# Designing against the Brachyspira tape measure protein: a review of the helix 1 and helix 2 interface

## The two chains

The target is a phage tail tape measure protein from Brachyspira, and the sequence here may be only one domain of it. The binder is an 88-residue minibinder.

Target sequence: ETSVDGLTSVTNAYGTEVLNVNRASDIMFQTVKLGKTDFTQLSKSLFNVIPTASALGVQFEDIGAAIAVMTAQGTPTSVATTQIRQALVELNKEGSTTDKAFREIAGTSFKEFIEQGGTLQEALQMLAEKAAKSGKDVSSMFSSVESGNAALALSGK

Starting binder sequence: SPLSEEALERLLFKAEFYRQVIRMELIASRRRRRRGRVTRAARRRRRRLRRSFAPHRRELLRRLRDSDNPEAQRLYRELSVLYRRLDA

Here is the predicted structure of the unmutated complex.
Amino acid sequence: ETSVDGLTSVTNAYGTEVLNVNRASDIMFQTVKLGKTDFTQLSKSLFNVIPTASALGVQFEDIGAAIAVMTAQGTPTSVATTQIRQALVELNKEGSTTDKAFREIAGTSFKEFIEQGGTLQEALQMLAEKAAKSGKDVSSMFSSVESGNAALALSGK
Amino acid sequence: SPLSEEALERLLFKAEFYRQVIRMELIASRRRRRRGRVTRAARRRRRRLRRSFAPHRRELLRRLRDSDNPEAQRLYRELSVLYRRLDA
Repeated sequence: ETSVDGLTSVTNAYGTEVLNVNRASDIMFQTVKLGKTDFTQLSKSLFNVIPTASALGVQFEDIGAAIAVMTAQGTPTSVATTQIRQALVELNKEGSTTDKAFREIAGTSFKEFIEQGGTLQEALQMLAEKAAKSGKDVSSMFSSVESGNAALALSGK
Repeated sequence: SPLSEEALERLLFKAEFYRQVIRMELIASRRRRRRGRVTRAARRRRRRLRRSFAPHRRELLRRLRDSDNPEAQRLYRELSVLYRRLDA
């Protein structure tokens, strides 16, 4: 019927106390201006990532920035949102290779790092630096292709 | 300049965002009423959404009304109707 499930997911997940509709619209506008996406594509795809991101405390601004980076590099919006979700899942999965690697660097879980003001992109950059010490790229820290692709795209500048 | 192309793009984008969110809430509310599923949580969510719009509603409508842009004029008319329905 309508291609706006992503908008509903944002307002439901973050609520008016954390993210008001005015700020949400501004963040989406910036995502469109900085990335290779549009209102329609975002509205259709945001539901793929927003519930997971909000549950972990990852700010909508950080998700918007991630989508902008990935789409600017040629990743379709729907693929970007799915890949970001998978990276978040692996970062938050207790006992995963990714979780263990992150805890070794940060001294905290990914969720705690976010709660202390950290960002997804910062976490991925930290993992990329750890991988580089072994002559590897950041995708080596993740088990799925999707998570690895998000990590590769987002760990650069 | 104060009235840049980007300022107009941002205005239209924001208006479209508001239009879609309000429209979806009105559709969901109608569906819930038809099925007898109006819960306290659903009513609280609608009230919070309305409150989120309130501080910006007047300014957004004013900027749309005052713009010469035809899309802004269309969005002004559509949003005015949707806000009236949301208030009802």

Every structure and every outcome below is a computational prediction; no assay stands behind any of them.

## The site

The site on the target is mostly helical. Its greasy part is built from Leu7, Val21, Ala24, Met28, Phe29, Val32 and Phe39. Polar and charged residues lie among and around these, notably Asp5, Thr16, Asn22, Ser25, Asp26, Lys33 and Ser43.

The binder's helix 1 supplies most of the starting interface. Phe13 and Phe17 sit on the greasy patch, Tyr18 lies against Val21 and Asn22, and Glu9 and Lys14 form salt bridges with Lys33 and Asp26. Helix 2 adds Ser52, Phe53 and His56 around Val21 and Asn22.

Each variant is built on the template, the best design so far, and replaces it only if it is predicted to bind better.

## Helix 1 over the greasy patch

The first edit is F17E. In the template, the binder's Phe17 touches Leu7, Val21, Ala24, Ser25, Met28 and Phe39, the broadest set of contacts in the interface. Predicted binding to the target under F17E is preserved, at about the template's level, so the template stays as it is. Glu17 still touches Leu7, Ser25 and Phe39 and adds a hydrogen bond to Ser25. That bond may offset some of the lost greasy contact.

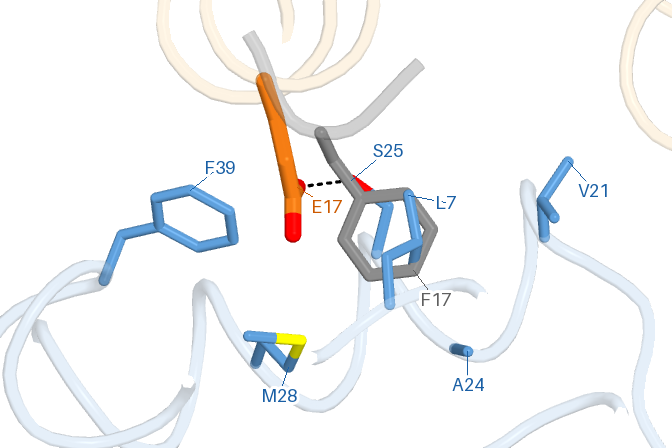
Close-up of F17E with the old side chain in gray, the new one in orange and target residues in blue, including Leu7, Ser25, Met28 and Phe39. Dashes in these pictures mark polar contacts in a single prediction; the description keeps to bonds found in a majority of the models.

The next variant is F13R. Phe13 sits one helical turn before Phe17 and packs against Met28, Phe29, Val32 and Phe39. The binder bearing F13R is predicted to stick to the target far worse than the template. The model does not settle on a reliable pose, so there are no new contacts to read. A likely reason is that a long, charged side chain is a poor substitute for an aromatic ring among four greasy residues.

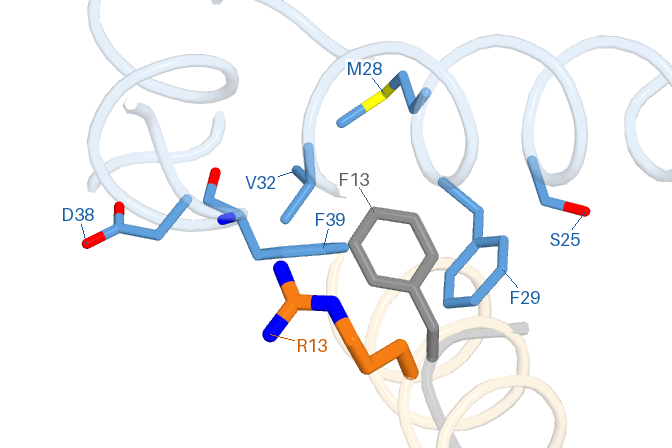
F13R laid onto the earlier design's pose, near the target's Met28, Phe29, Val32 and Phe39.

R31Q lies much farther along helix 1, where Arg31 has no lasting contact with the target. On this prediction, R31Q would make binding no different. Gln31 makes no lasting contact either, although Gln20 now touches Leu7. Swapping a side chain that does little at the interface plausibly costs little.

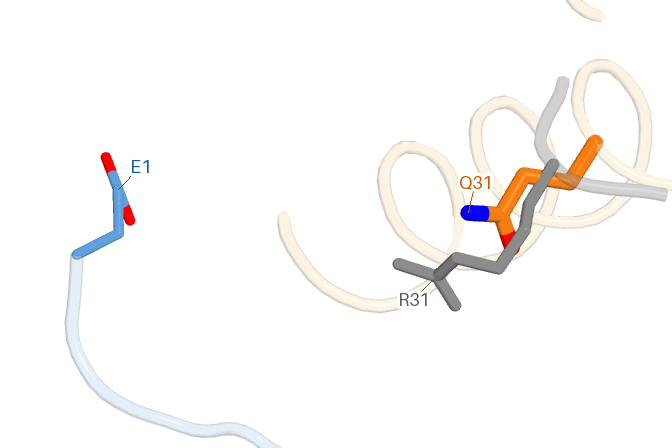
Close-up of R31Q, with the target's Glu1 drawn.

Y18F removes a single hydroxyl group. Tyr18 packs against Val21 and Asn22 in the template. Predicted binding to the target under Y18F is greatly improved, and Phe18 is carried forward. Phe18 keeps Val21 but lets go of Asn22. Lys14 loses its salt bridge with Asp26, and Ser52 loses its contacts with Val21, so a tally of contacts does not explain the gain. One inference is that a purely greasy ring suits Val21 better than one carrying a polar group.

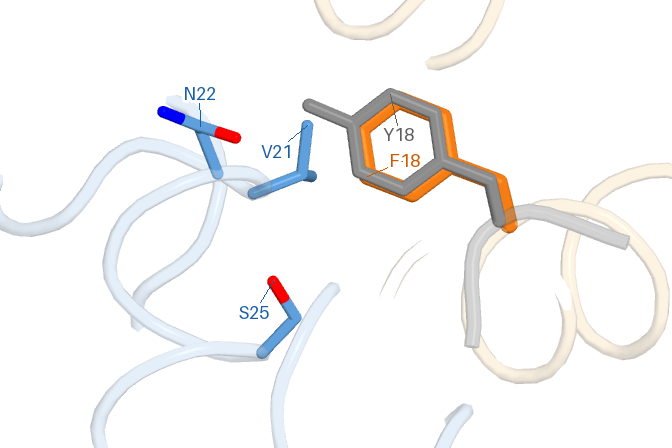
Close-up of Y18F beside the target's Val21, Asn22 and Ser25.

## The Phe39 side and the outlying helices

R32A/S80T changes two residues that have no lasting contact with the target, one near the end of helix 1 and one in helix 3. The binder bearing R32A/S80T is predicted to stick to the target about as well as the template. Neither new residue gains a contact, which fits positions lying outside the interface.

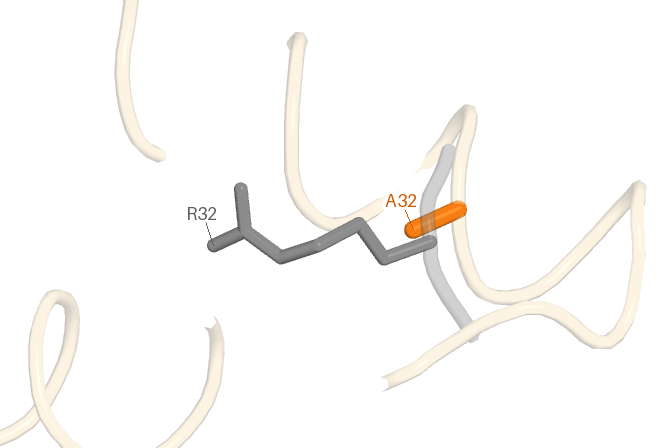
Close-up of R32A from the R32A/S80T variant, with no target residue near enough to be drawn.

E16A shortens a side chain that packs against Phe39. On this prediction, E16A would make binding no different, and Glu16 stays in the template. Ala16 still touches Phe39. Nearby, Gln20 gains hydrogen bonds to Asp5 and Ser43, while Phe17 loses Phe39 and Met24 loses Val4. The glutamate's charge has no partner on the target here, which may be why its removal costs little.

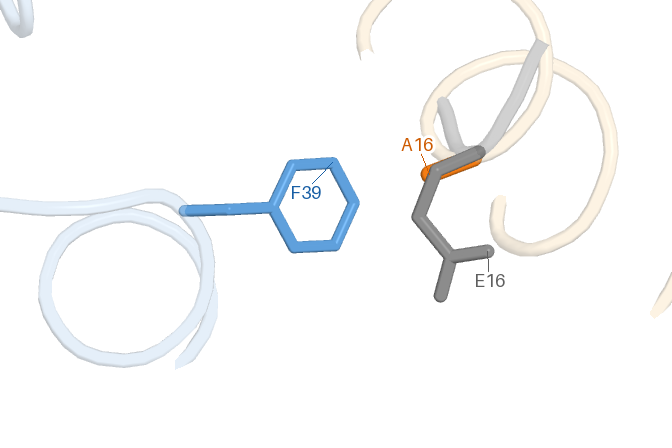
Close-up of E16A against the target's Phe39.

F13L/Q20H edits two contact residues together. Phe13 touches Met28, Phe29, Val32 and Phe39, and Gln20 touches Val4, Leu7 and Phe39. Predicted binding to the target under F13L/Q20H is impaired. Leu13 keeps all its partners except Phe39. His20 gains a hydrogen bond to Asp5, but Glu9 gives up both Phe29 and its salt bridge with Lys33, which Glu6 takes over. Leucine's smaller, non-aromatic side chain may fill the patch less well, though the two edits cannot be separated.

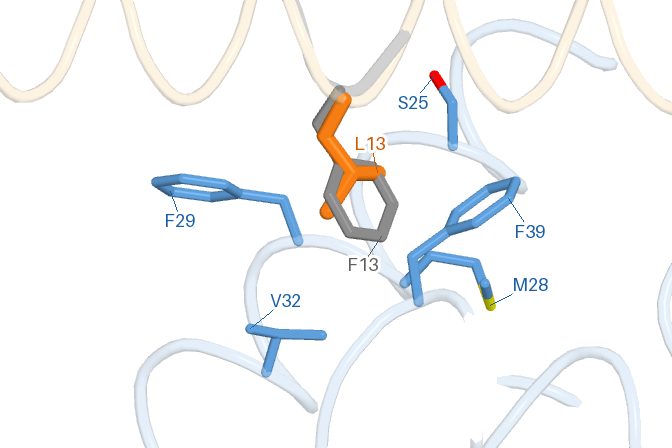
Close-up of F13L from the F13L/Q20H variant, near the target's Met28, Phe29, Val32 and Phe39.

## Around Thr16, Val21 and Asn22

R48Q is in helix 2, where Arg48 only grazes Thr16. The binder bearing R48Q is predicted to stick to the target about as well as the template. Gln48 loses even that slight touch, so the arginine was probably contributing little.

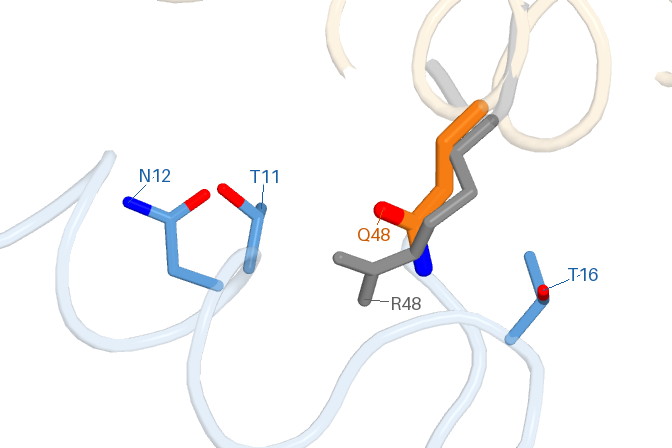
Close-up of R48Q near the target's Thr11, Asn12 and Thr16.

E9A/F18S strips down two helix 1 contacts at once. Glu9 packs on Phe29 and forms a salt bridge with Lys33, while Phe18 packs on Val21. On this prediction, E9A/F18S would make binding far weaker. No trustworthy pose emerges, so the new contacts are unknown. The variant gives up both a charge that pairs with Lys33 and a greasy ring, and the result does not say which loss matters more.

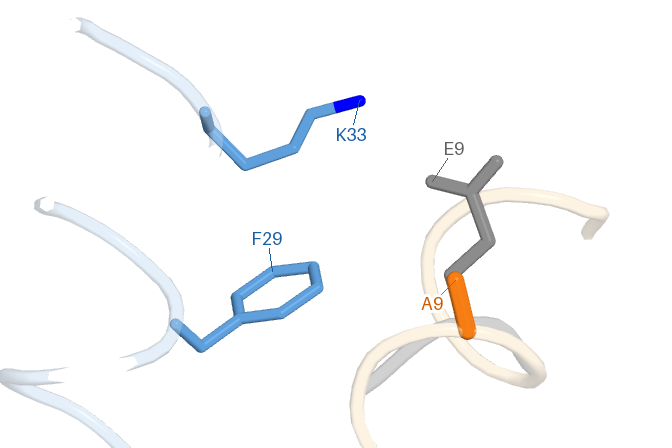
E9A from the E9A/F18S variant, laid onto the earlier design's pose near the target's Phe29 and Lys33.

R48A/R58D returns to helix 2. Arg48 grazes Thr16, and Arg58 has no lasting contact. Predicted binding to the target under R48A/R58D is preserved. Ala48 still brushes Thr16, and Asp58 touches nothing. Even reversing the charge at position 58 goes with no visible change, as might be expected of a residue away from the target.

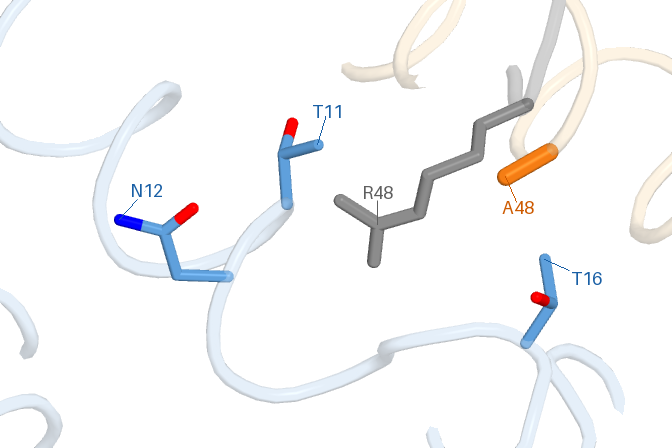
Close-up of R48A from the R48A/R58D variant, near the target's Thr11, Asn12 and Thr16.

R63Q is farther along helix 2, at another arginine with no lasting contact. The binder bearing R63Q is predicted to stick to the target about as well as the template. Gln63 is equally remote, and although Ser52 regains a contact with Val21, the ranking does not move.

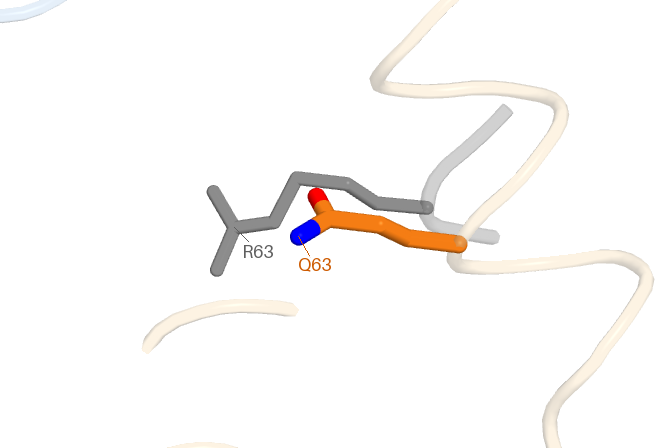
Close-up of R63Q, with no target residue near enough to be drawn.

K14Q removes a positive charge from helix 1. Lys14 hydrogen-bonds to Asn22 and packs against Asn22 and Ser25. On this prediction, K14Q would make binding no different. Gln14 keeps the hydrogen bond but not the packing. Since the template's Lys14 has no salt bridge with Asp26, a neutral polar side chain can plausibly do the same job.

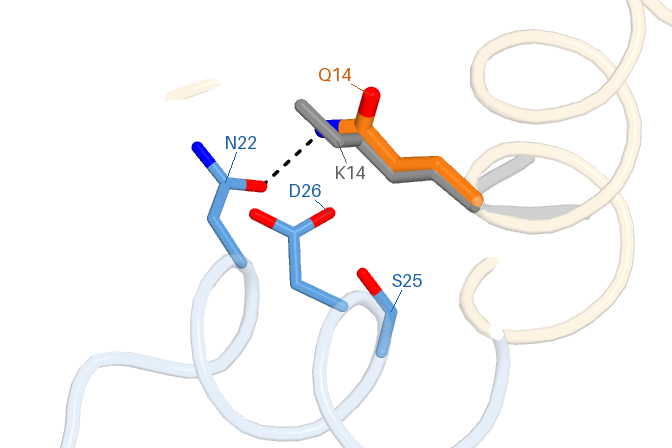
Close-up of K14Q near the target's Asn22, Ser25 and Asp26.

## Helix 2 against Val21 and Asn22

E16A/H56Y pairs an edit already seen alone with a new one in helix 2. Glu16 packs on Phe39, and His56 packs on Asn22. Predicted binding to the target under E16A/H56Y is improved, and both edits are carried forward. Tyr56 keeps Asn22 and also reaches Val21. Ala16 keeps Phe39, and Gln20 again bonds to Asp5 and Ser43. Because E16A alone leaves the ranking about level on this same template, the gain seems to depend on H56Y, perhaps through tyrosine's larger ring. H56Y is never tried alone, so a joint effect remains possible.

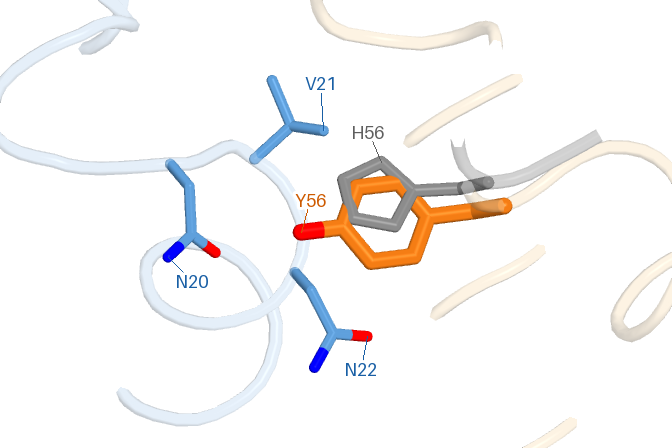
Close-up of H56Y from the E16A/H56Y variant, near the target's Asn20, Val21 and Asn22.

R48A now appears by itself, on a template carrying Ala16, Phe18 and Tyr56. Arg48 still only grazes Thr16. The binder bearing R48A is predicted to stick to the target about as well as the template. Ala48 makes the same faint contact, which suggests that the longer, charged side chain adds little here.

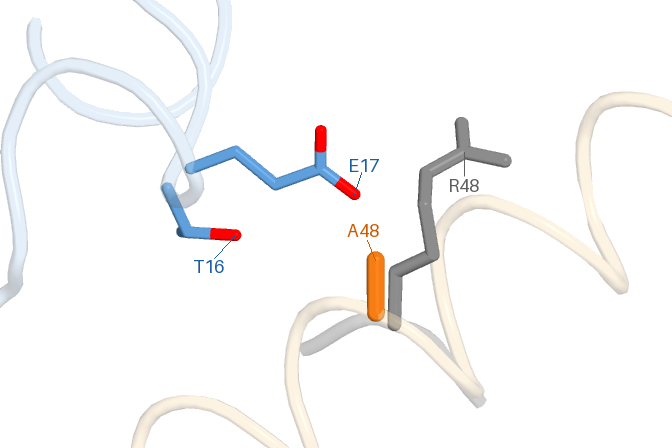
Close-up of R48A near the target's Thr16 and Glu17.

F18Y restores the starting design's hydroxyl in the new setting. Phe18 packs on Val21. On this prediction, F18Y would make binding weaker. Tyr18 touches both Val21 and Asn22, Lys14 regains its salt bridge with Asp26, and Ser52 again hydrogen-bonds to the backbone of Val21. Tyr56, however, loses Val21. Extra polar contacts do not rescue the ranking, which agrees with the earlier inference that this spot prefers a ring without a polar group.

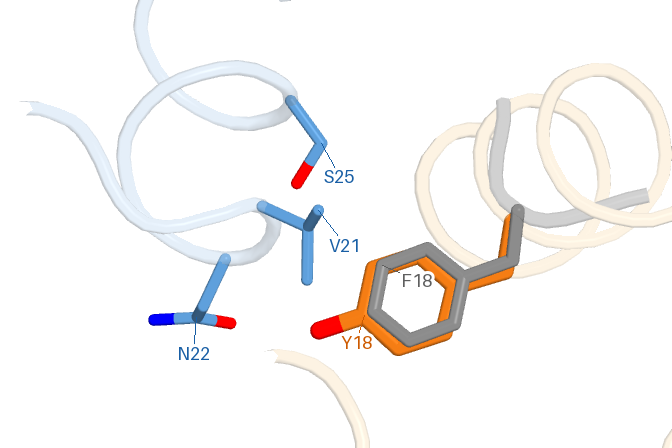
Close-up of F18Y near the target's Val21, Asn22 and Ser25.

R48A/L60I combines the familiar helix 2 edit with a change of shape at Leu60, which has no lasting contact. Arg48 again only grazes Thr16. Predicted binding to the target under R48A/L60I is preserved. Ala48 brushes Thr16 and the target's Glu17, while Ile60 touches nothing. Lys14 regains its salt bridge with Asp26, again without a visible benefit.

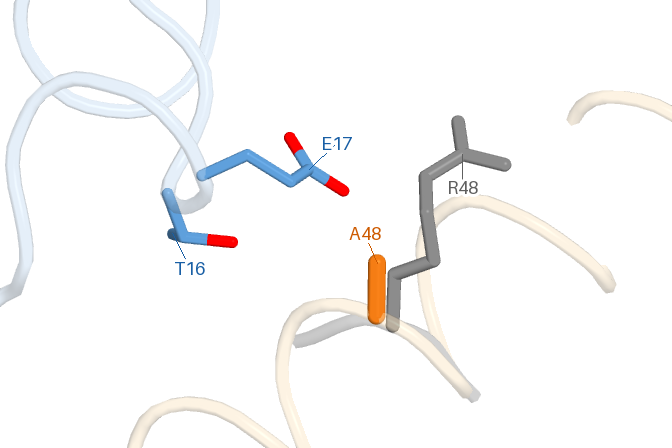
Close-up of R48A from the R48A/L60I variant, near the target's Thr16 and Glu17.

## The helix 1 aromatics and Met24

F17R tests a positive charge where glutamate was tried earlier. In the current template, Phe17 packs on Leu7, Ala24, Ser25 and Met28. The binder bearing F17R is predicted to stick to the target far worse than the template. Arg17 touches only Phe39, and Phe13 loses Val32. Glutamate kept more of the old contacts and gained a bond to Ser25, which may be why it fared better, although it was tried on an earlier template.

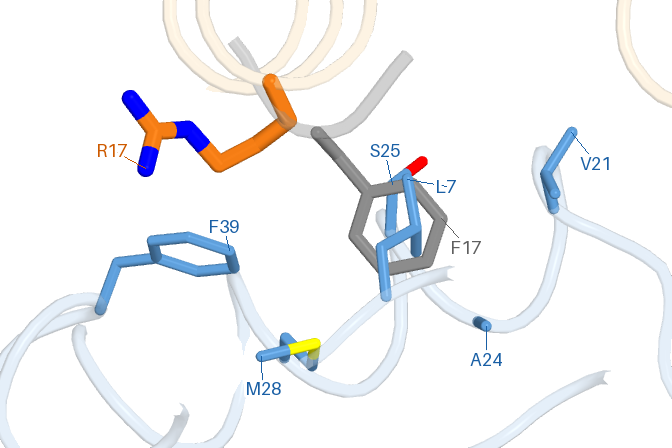
Close-up of F17R near the target's Leu7, Ala24, Ser25, Met28 and Phe39.

F18L/M24A trims two greasy side chains on helix 1. Phe18 packs on Val21, and Met24 packs on Asp5. On this prediction, F18L/M24A would make binding far weaker. Leu18 still touches Val21, but Ala24 merely skims Thr8, and Tyr56 loses Val21. Both replacements are smaller, so lost bulk is a plausible cause, but the variant does not show which edit does the harm.

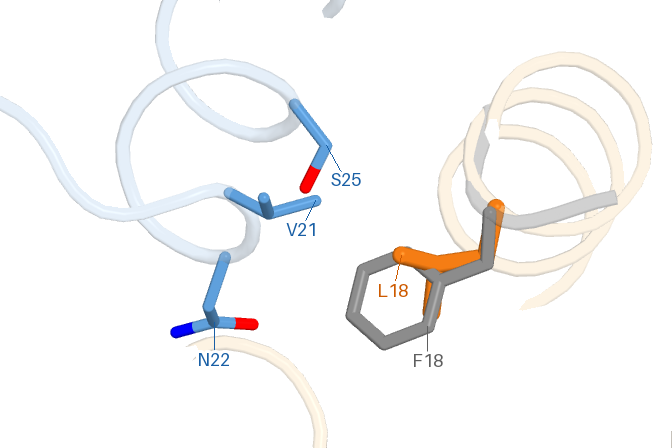
Close-up of F18L from the F18L/M24A variant, near the target's Val21, Asn22 and Ser25.

## The best design

The best design is the E16A/H56Y variant built on Y18F. It differs from the start by Y18F, E16A and H56Y, and is predicted to bind far better than the start.

Final binder sequence: SPLSEEALERLLFKAAFFRQVIRMELIASRRRRRRGRVTRAARRRRRRLRRSFAPYRRELLRRLRDSDNPEAQRLYRELSVLYRRLDA

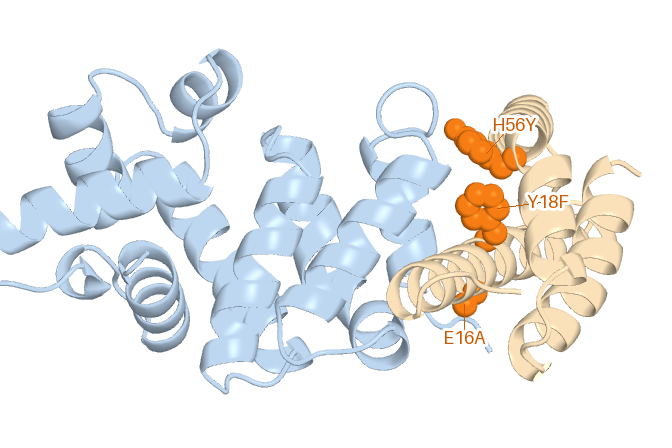
The whole final complex, with the target in pale blue, the binder in pale orange and the side chains that differ from the start as orange spheres.

## What this target wants from a binder

The predictions favor a helix 1 that presents aromatic rings to the greasy patch. Position 13 wants phenylalanine. Arginine there is predicted to be far worse, and leucine also falls short, though only alongside Q20H. Position 17 is best kept as phenylalanine. Glutamate held level in the starting design, but arginine did badly in the later one, so tolerance of one charged residue does not extend to the other.

Position 18, against Val21, is the clearest lesson. Phenylalanine is favored over tyrosine in both directions of the swap, on two different templates. Serine and leucine also appear in much weaker variants, but each came with a second edit. Across helix 2, tyrosine at position 56 looks better than histidine, with the caution that it arrived together with E16A. The same hydroxyl that seems unwelcome at 18 is therefore acceptable at 56.

Polar side chains belong around the edges. Glutamate at 9 pairs with Lys33, and glutamine at 20 bonds to Asp5 and Ser43; both are sensible to keep, though neither has been tested alone. Position 14 accepts lysine or glutamine, and position 16 accepts glutamate or alanine. Methionine at 24 is also worth keeping until M24A is tried by itself.

Position 48 tolerates losing its arginine, and the edits tried at 32, 58, 60, 63 and 80 bring no predicted gain. R31Q was neutral in the starting design, but Arg31 forms a salt bridge with Glu1 in the final model, so that position deserves another look before it is changed.

Above all, the predictions advise against putting arginine into the aromatic core at 13 or 17, adding a polar group at 18, or judging a variant by how many contacts it gains.